# A nanobody against a helix-turn-helix protein

The target is a helix-turn-helix domain-containing protein from an unclassified Thermosynechococcus.

Target sequence, possibly one domain of the protein: MARPLVLTITESSEELQRRLQHETNARQQERLQMLYWLKQGLVHSCPQIAQLLHCNESSITRWLNAYRQGGLQQLLAVKTPPEPHPPNSDGTVAGTPTRPQRV

Starting nanobody, numbered sequentially along its chain: QVQLVESGGGLVQAGGSLRLSCAASGYTGSISALGWFRQAPGKEREGVAAMSWSGDTTLYADSVKGRFTISRDKGKNTVYLQMDSLKPEDTATYYCAAAKKRRRGYTFGQWGQGTQVTVSS

All structures and changes in binding described here are predicted by computation, not measured.

## CDR3 and the target's helices

How does Y106L/F108V, in the nanobody's CDR3, compare with the starting design, our first baseline? It ranks far lower. In the baseline, Tyr106 lies against the target's Trp37, and the backbones of Tyr106 and Phe108 hydrogen-bond to the target's Gln33 and Tyr36, respectively. With both rings replaced by smaller aliphatic groups, no reliable pose emerges. This candidate alone cannot show which change is responsible.

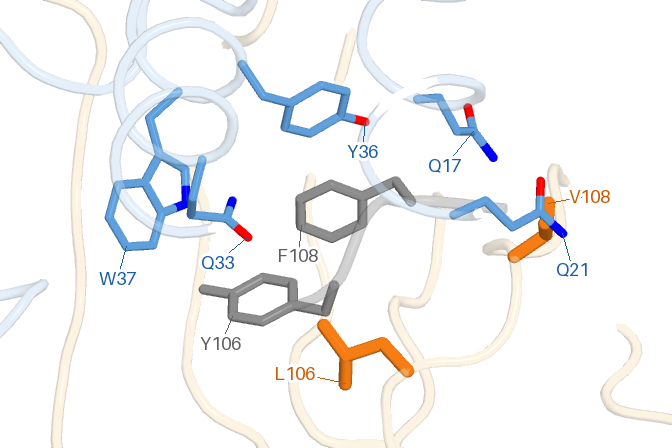
Y106L/F108V laid onto the baseline pose near the target's Gln33, Tyr36 and Trp37, with old side chains gray, new ones orange and target residues blue. Only one of the repeated predictions is pictured each time, with dashes for its possible hydrogen bonds; the text counts only contacts that most of the models share.

What does R104G do in the same loop? Predicted affinity is about unchanged, so the baseline stays. Arg104 hydrogen-bonds to the backbone of the target's Thr24 and rests against Gln29, whereas glycine only grazes Leu20, Glu23 and Gln29. The arginine's contacts apparently add little, perhaps because holding a long, flexible side chain in place costs about as much as they return.

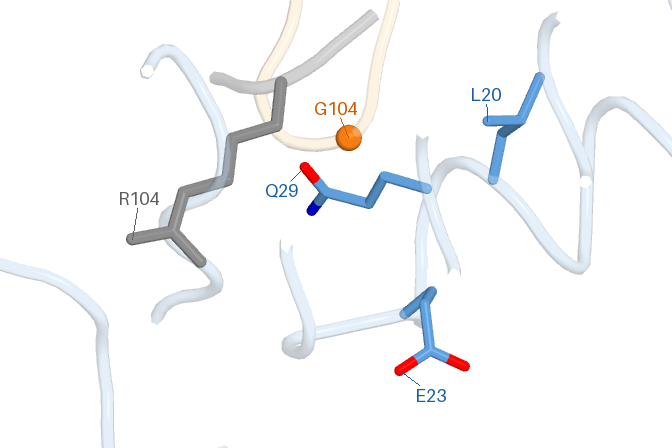
R104G near the target's Leu20, Glu23 and Gln29, with the old binder laid onto the new pose.

How does F108L fare alone? Predicted binding is far weaker. Phe108 makes its hydrogen bond to the target's Tyr36 through the backbone, which leucine also has, yet this candidate cannot be placed with confidence. The hydrogen bond therefore does not explain the result. The flat ring may support the loop's shape or its fit against the helix.

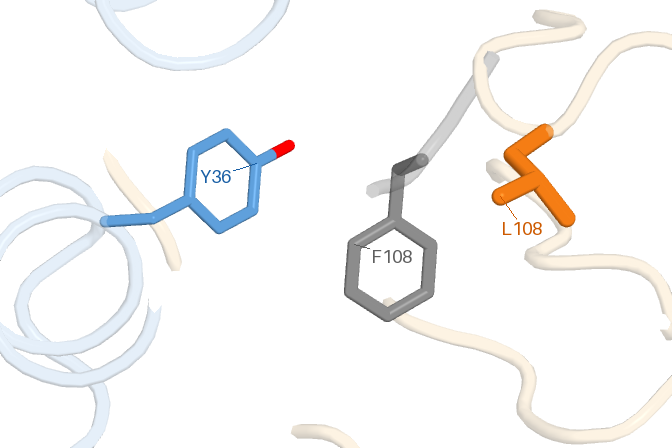
F108L laid onto the baseline pose beside the target's Tyr36.

And F108V alone? Predicted affinity falls steeply. Valine is shorter than leucine and branches next to the backbone, and no dependable pose remains to preserve the bond to the target's Tyr36. Hydrophobicity alone seems insufficient at 108. This change could account for the Y106L/F108V result, leaving the effect of Leu106 unknown.

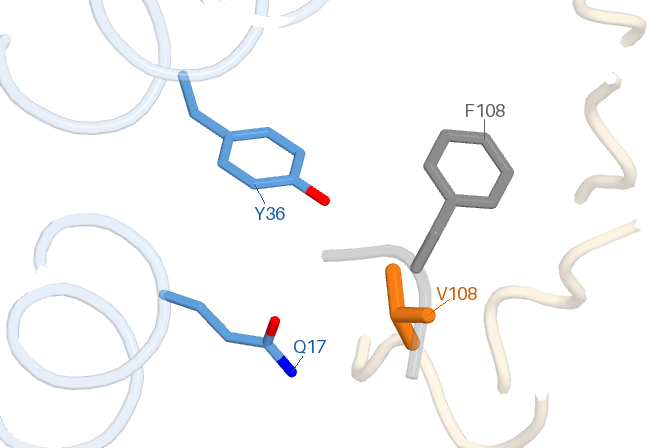
F108V laid onto the baseline pose near the target's Gln17 and Tyr36.

## CDR2 and CDR3

What happens when T57V in CDR2 accompanies R104G? The candidate ranks level with the baseline and is not kept. Thr57 only skims the target's Leu52, while valine, with a methyl in place of the hydroxyl, sits against it. Gly104 again gives up the bond to the target's Thr24. Since R104G alone is neutral, the added hydrophobic contact seems to be worth little.

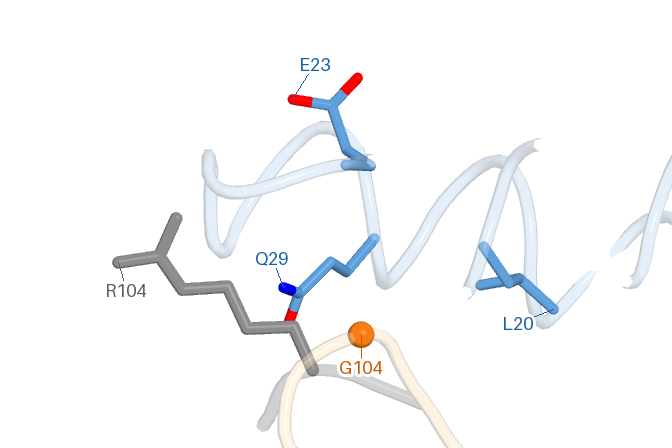
The R104G change of this candidate near the target's Leu20, Glu23 and Gln29, with the old binder laid onto the new pose.

Where does L59F/Y106K, with a change in each loop, rank? It ranks lower. In the baseline, CDR2's Leu59 nestles among the target's Leu42, Val43, Gln48 and Leu52, and Tyr106 meets the target's Trp37. The candidate has no trustworthy pose. A rigid ring may crowd the first site, or a long cationic chain may suit the second poorly, but the effects cannot be separated.

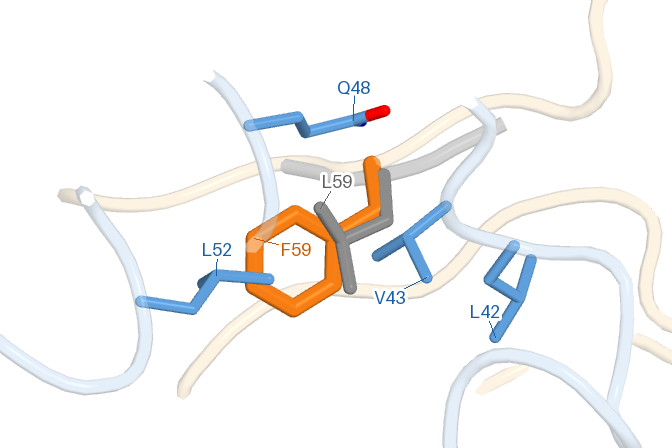
L59F among the target's Leu42, Val43, Gln48 and Leu52.

What comes of the adjacent CDR3 changes R104Q/G105E? Predicted binding is weaker. Gln104 loses the bond to the target's Thr24 and only brushes Gln29, while Glu105, like the glycine before it, hardly reaches Gln33. The pose shifts, and Phe108 loses its bond to the target's Tyr36. Because 104 tolerates losing its side chain, suspicion falls on 105, where glycine may allow a backbone turn that glutamate resists. Neither change is tested alone.

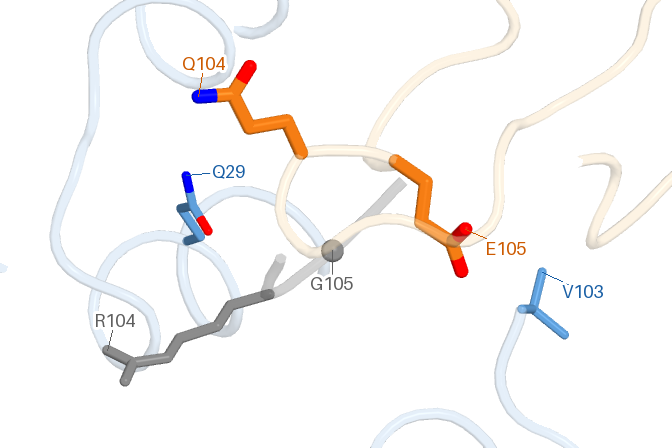
R104Q/G105E with the target's Gln29 and Val103, the old binder laid onto the new pose.

What is the effect of Y106D? Predicted affinity rises, and this candidate becomes the baseline. Aspartate keeps the backbone bond to the target's Gln33 but gives up tyrosine's contact with Trp37. Phe108 now meets that tryptophan, and Arg104 reaches the target's Gln21, although Thr107 loses contact with Leu20. A smaller residue at 106 may let the loop settle differently, with Phe108 taking over the aromatic contact.

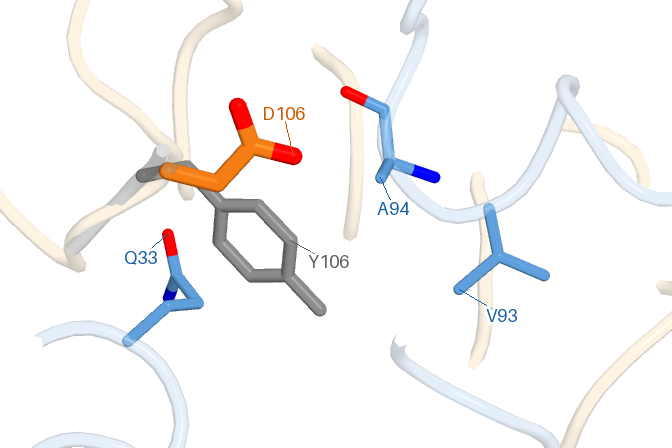
Y106D with the target's Gln33, Val93 and Ala94, the old binder laid onto the new pose.

With Asp106 in place, how does L59Y/R102Y do? It ranks far below the baseline. Leu59 now lies against the target's Trp37, Leu42 and Val43, while CDR3's Arg102 scarcely meets Gln21. With both tyrosines, the binder finds no convincing position. Position 59 is the likelier cause, since it is much more involved in the interface, but the pair does not prove this.

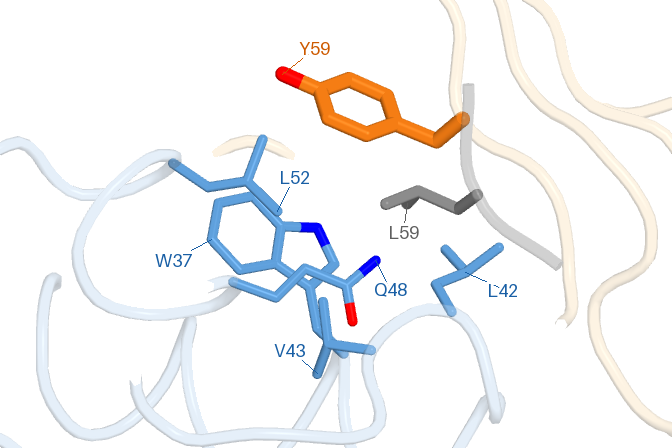
L59Y near the target's Trp37, Leu42, Val43, Gln48 and Leu52.

What about L59I by itself? Predicted binding is much weaker. Isoleucine matches leucine in size and hydrophobicity, yet the fit against the target's Trp37, Leu42 and Val43 gives way to an uncertain pose. Its branch lies closer to the backbone, which suggests that this patch selects for shape. The results with aromatic residues at 59 fit that reading.

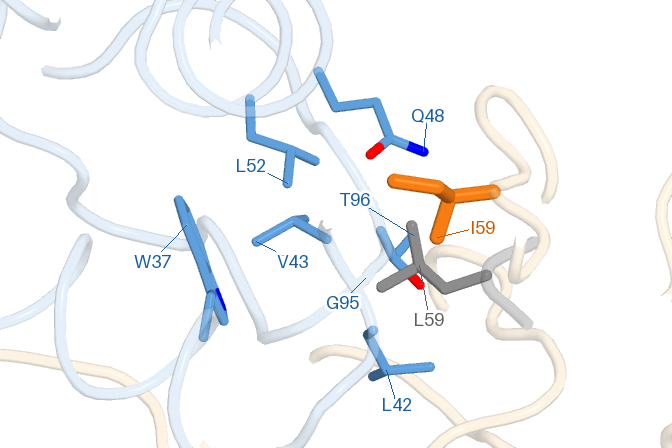
L59I with the target's Trp37, Leu42, Val43, Gln48, Leu52, Gly95 and Thr96.

How does S52T in CDR2 combine with R103Q in CDR3? The pair ranks higher and is carried into the baseline. Ser52 has no lasting target contact, and threonine, larger by a methyl, just reaches the target's Leu52. Gln103 removes a positive charge but only grazes the target's Gln29, as arginine does. Phe108 gains side-chain packing against the target's Tyr36. That indirect effect may explain the gain, though neither change can take the credit alone.

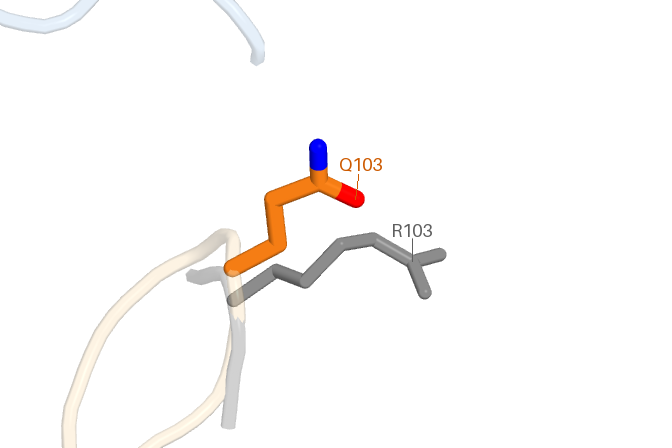
R103Q, with no target residue close enough to be drawn.

## CDR3 beside the target's Gln21 and Gln33

What follows from D106N? Predicted affinity falls, so Asp106 stays. Asparagine is a neutral residue of nearly the same shape and keeps the backbone bond to the target's Gln33. The binder's Thr57 even gains a hydrogen bond to the target's Gln51. These contacts do not explain the decline.

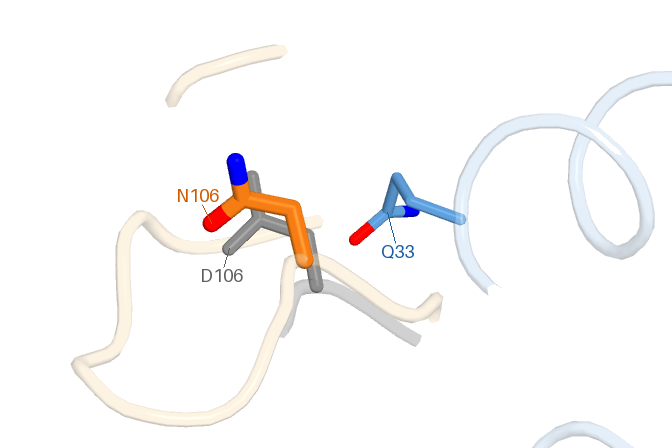
D106N beside the target's Gln33.

How does R102L compare? Its rank is about the same, and the baseline is unchanged. Neither arginine nor leucine at 102 holds a persistent contact with the target, which probably explains why exchanging a charged chain for a hydrophobic one matters so little. Arg104 gains a hydrogen bond to the backbone of the target's Glu23, with no evident benefit.

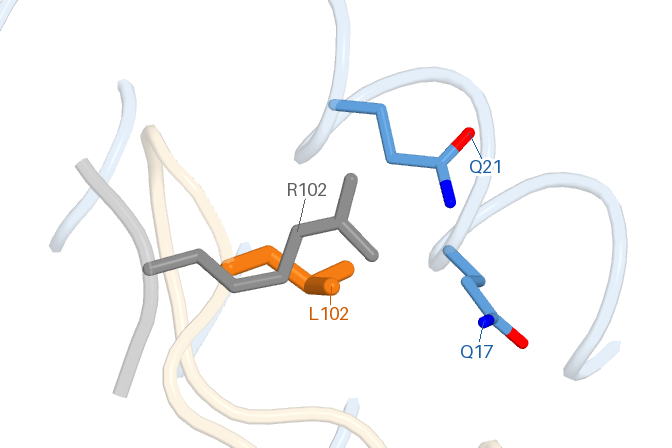
R102L near the target's Gln17 and Gln21.

What does R102N/D106S bring? Predicted binding holds steady, and the pair is not adopted. Asn102 stays clear of the target, Ser106 keeps the backbone bond to the target's Gln33, and Gln103 adds one to the target's Gln29. In this pairing at least, 106 does not need a negative charge, so charge alone is a poor explanation for aspartate outranking asparagine. Finer preferences in loop geometry may be involved.

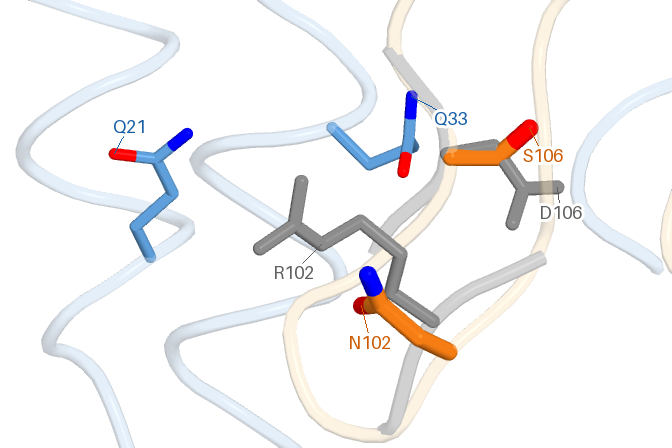
R102N/D106S with the target's Gln21 and Gln33.

## CDR1 and CDR3

What does A33W do in CDR1? Predicted affinity rises sharply, making this candidate the baseline. Ala33 hardly reaches the target's Trp37, whereas tryptophan lies against both Trp37 and Leu52. Its broad ring probably covers hydrophobic surface that alanine leaves open. Elsewhere, Arg104 gains contact with the target's Gln29, and Leu59 loses contact with Gln48.

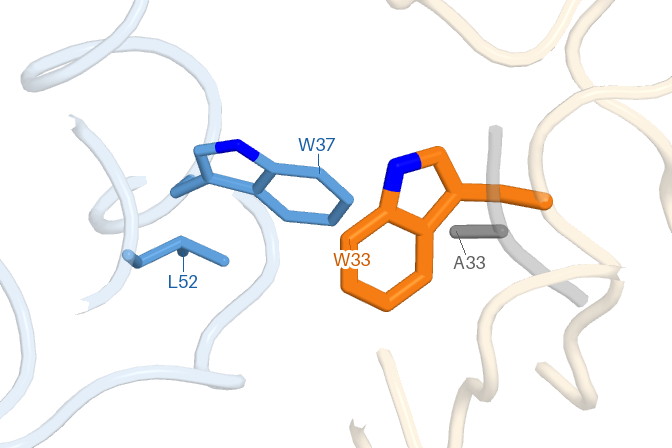
A33W beside the target's Trp37 and Leu52.

How does R102L fare with Trp33 present? Predicted binding is essentially unchanged, so Arg102 remains. Both side chains only skim the target's Gln21. Neutral results on two different baselines suggest that 102 sits at the rim of the interface, where its chemistry counts for little.

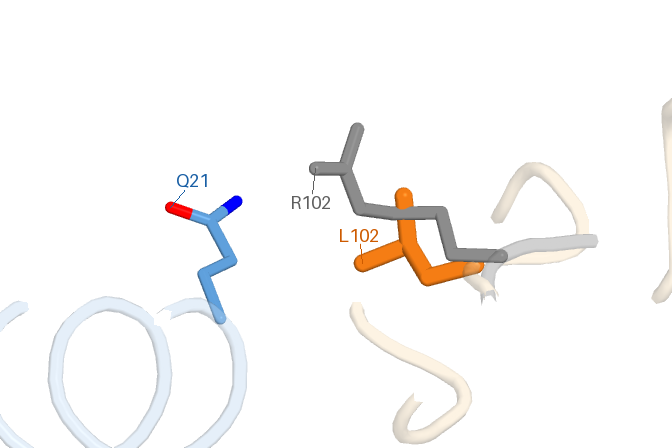
R102L beside the target's Gln21.

## The whole interface

The best design carries A33W/S52T/R103Q/Y106D. It ranks far higher than the starting design, and its interface is predicted with confidence.

Final sequence: QVQLVESGGGLVQAGGSLRLSCAASGYTGSISWLGWFRQAPGKEREGVAAMTWSGDTTLYADSVKGRFTISRDKGKNTVYLQMDSLKPEDTATYYCAAAKKRQRGDTFGQWGQGTQVTVSS

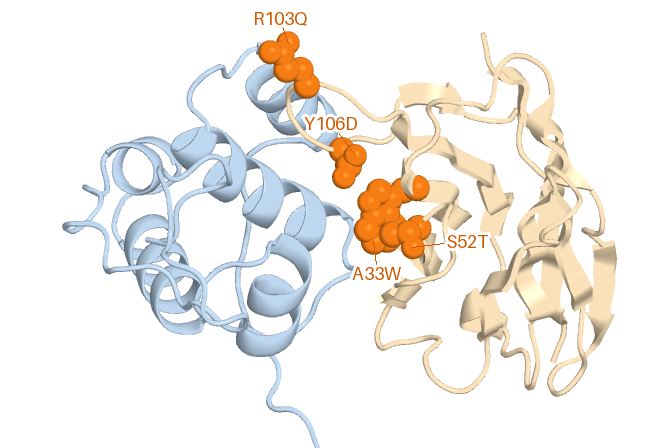
The whole final complex, with the target pale blue, the binder pale orange and the side chains that differ from the start shown as orange spheres.

The predictions favor covering the hydrophobic surface around the target's Trp37. They favor a large aromatic residue, tryptophan, at binder position 33 against the target's Trp37 and Leu52. They also favor leucine at 59 against Trp37, Leu42 and Val43, and phenylalanine at 108 against Tyr36 and Trp37.

At 106, where the backbone bonds to the target's Gln33, they favor a small polar residue, though not just any: aspartate leads, serine matches it when paired with Asn102, and asparagine ranks lower. Thr52 and Gln103 are supported only as a pair. Position 102 accepts varied side chains, and Arg104 is dispensable in the starting design despite its contacts.

Other contacts come from positions never varied, so their side-chain preferences are untested. Thr107 meets the target's Gln17, Leu20 and Tyr36. In the framework, Phe37 and Gly47 engage the target's Gln40, while Tyr60 and Asp62 bond through their backbones to its His44.

The predictions disfavor leucine or valine at 108 and isoleucine at 59. With less certainty, since these changes appear only in pairs, they also disfavor aromatic rings at 59 and glutamate in place of Gly105.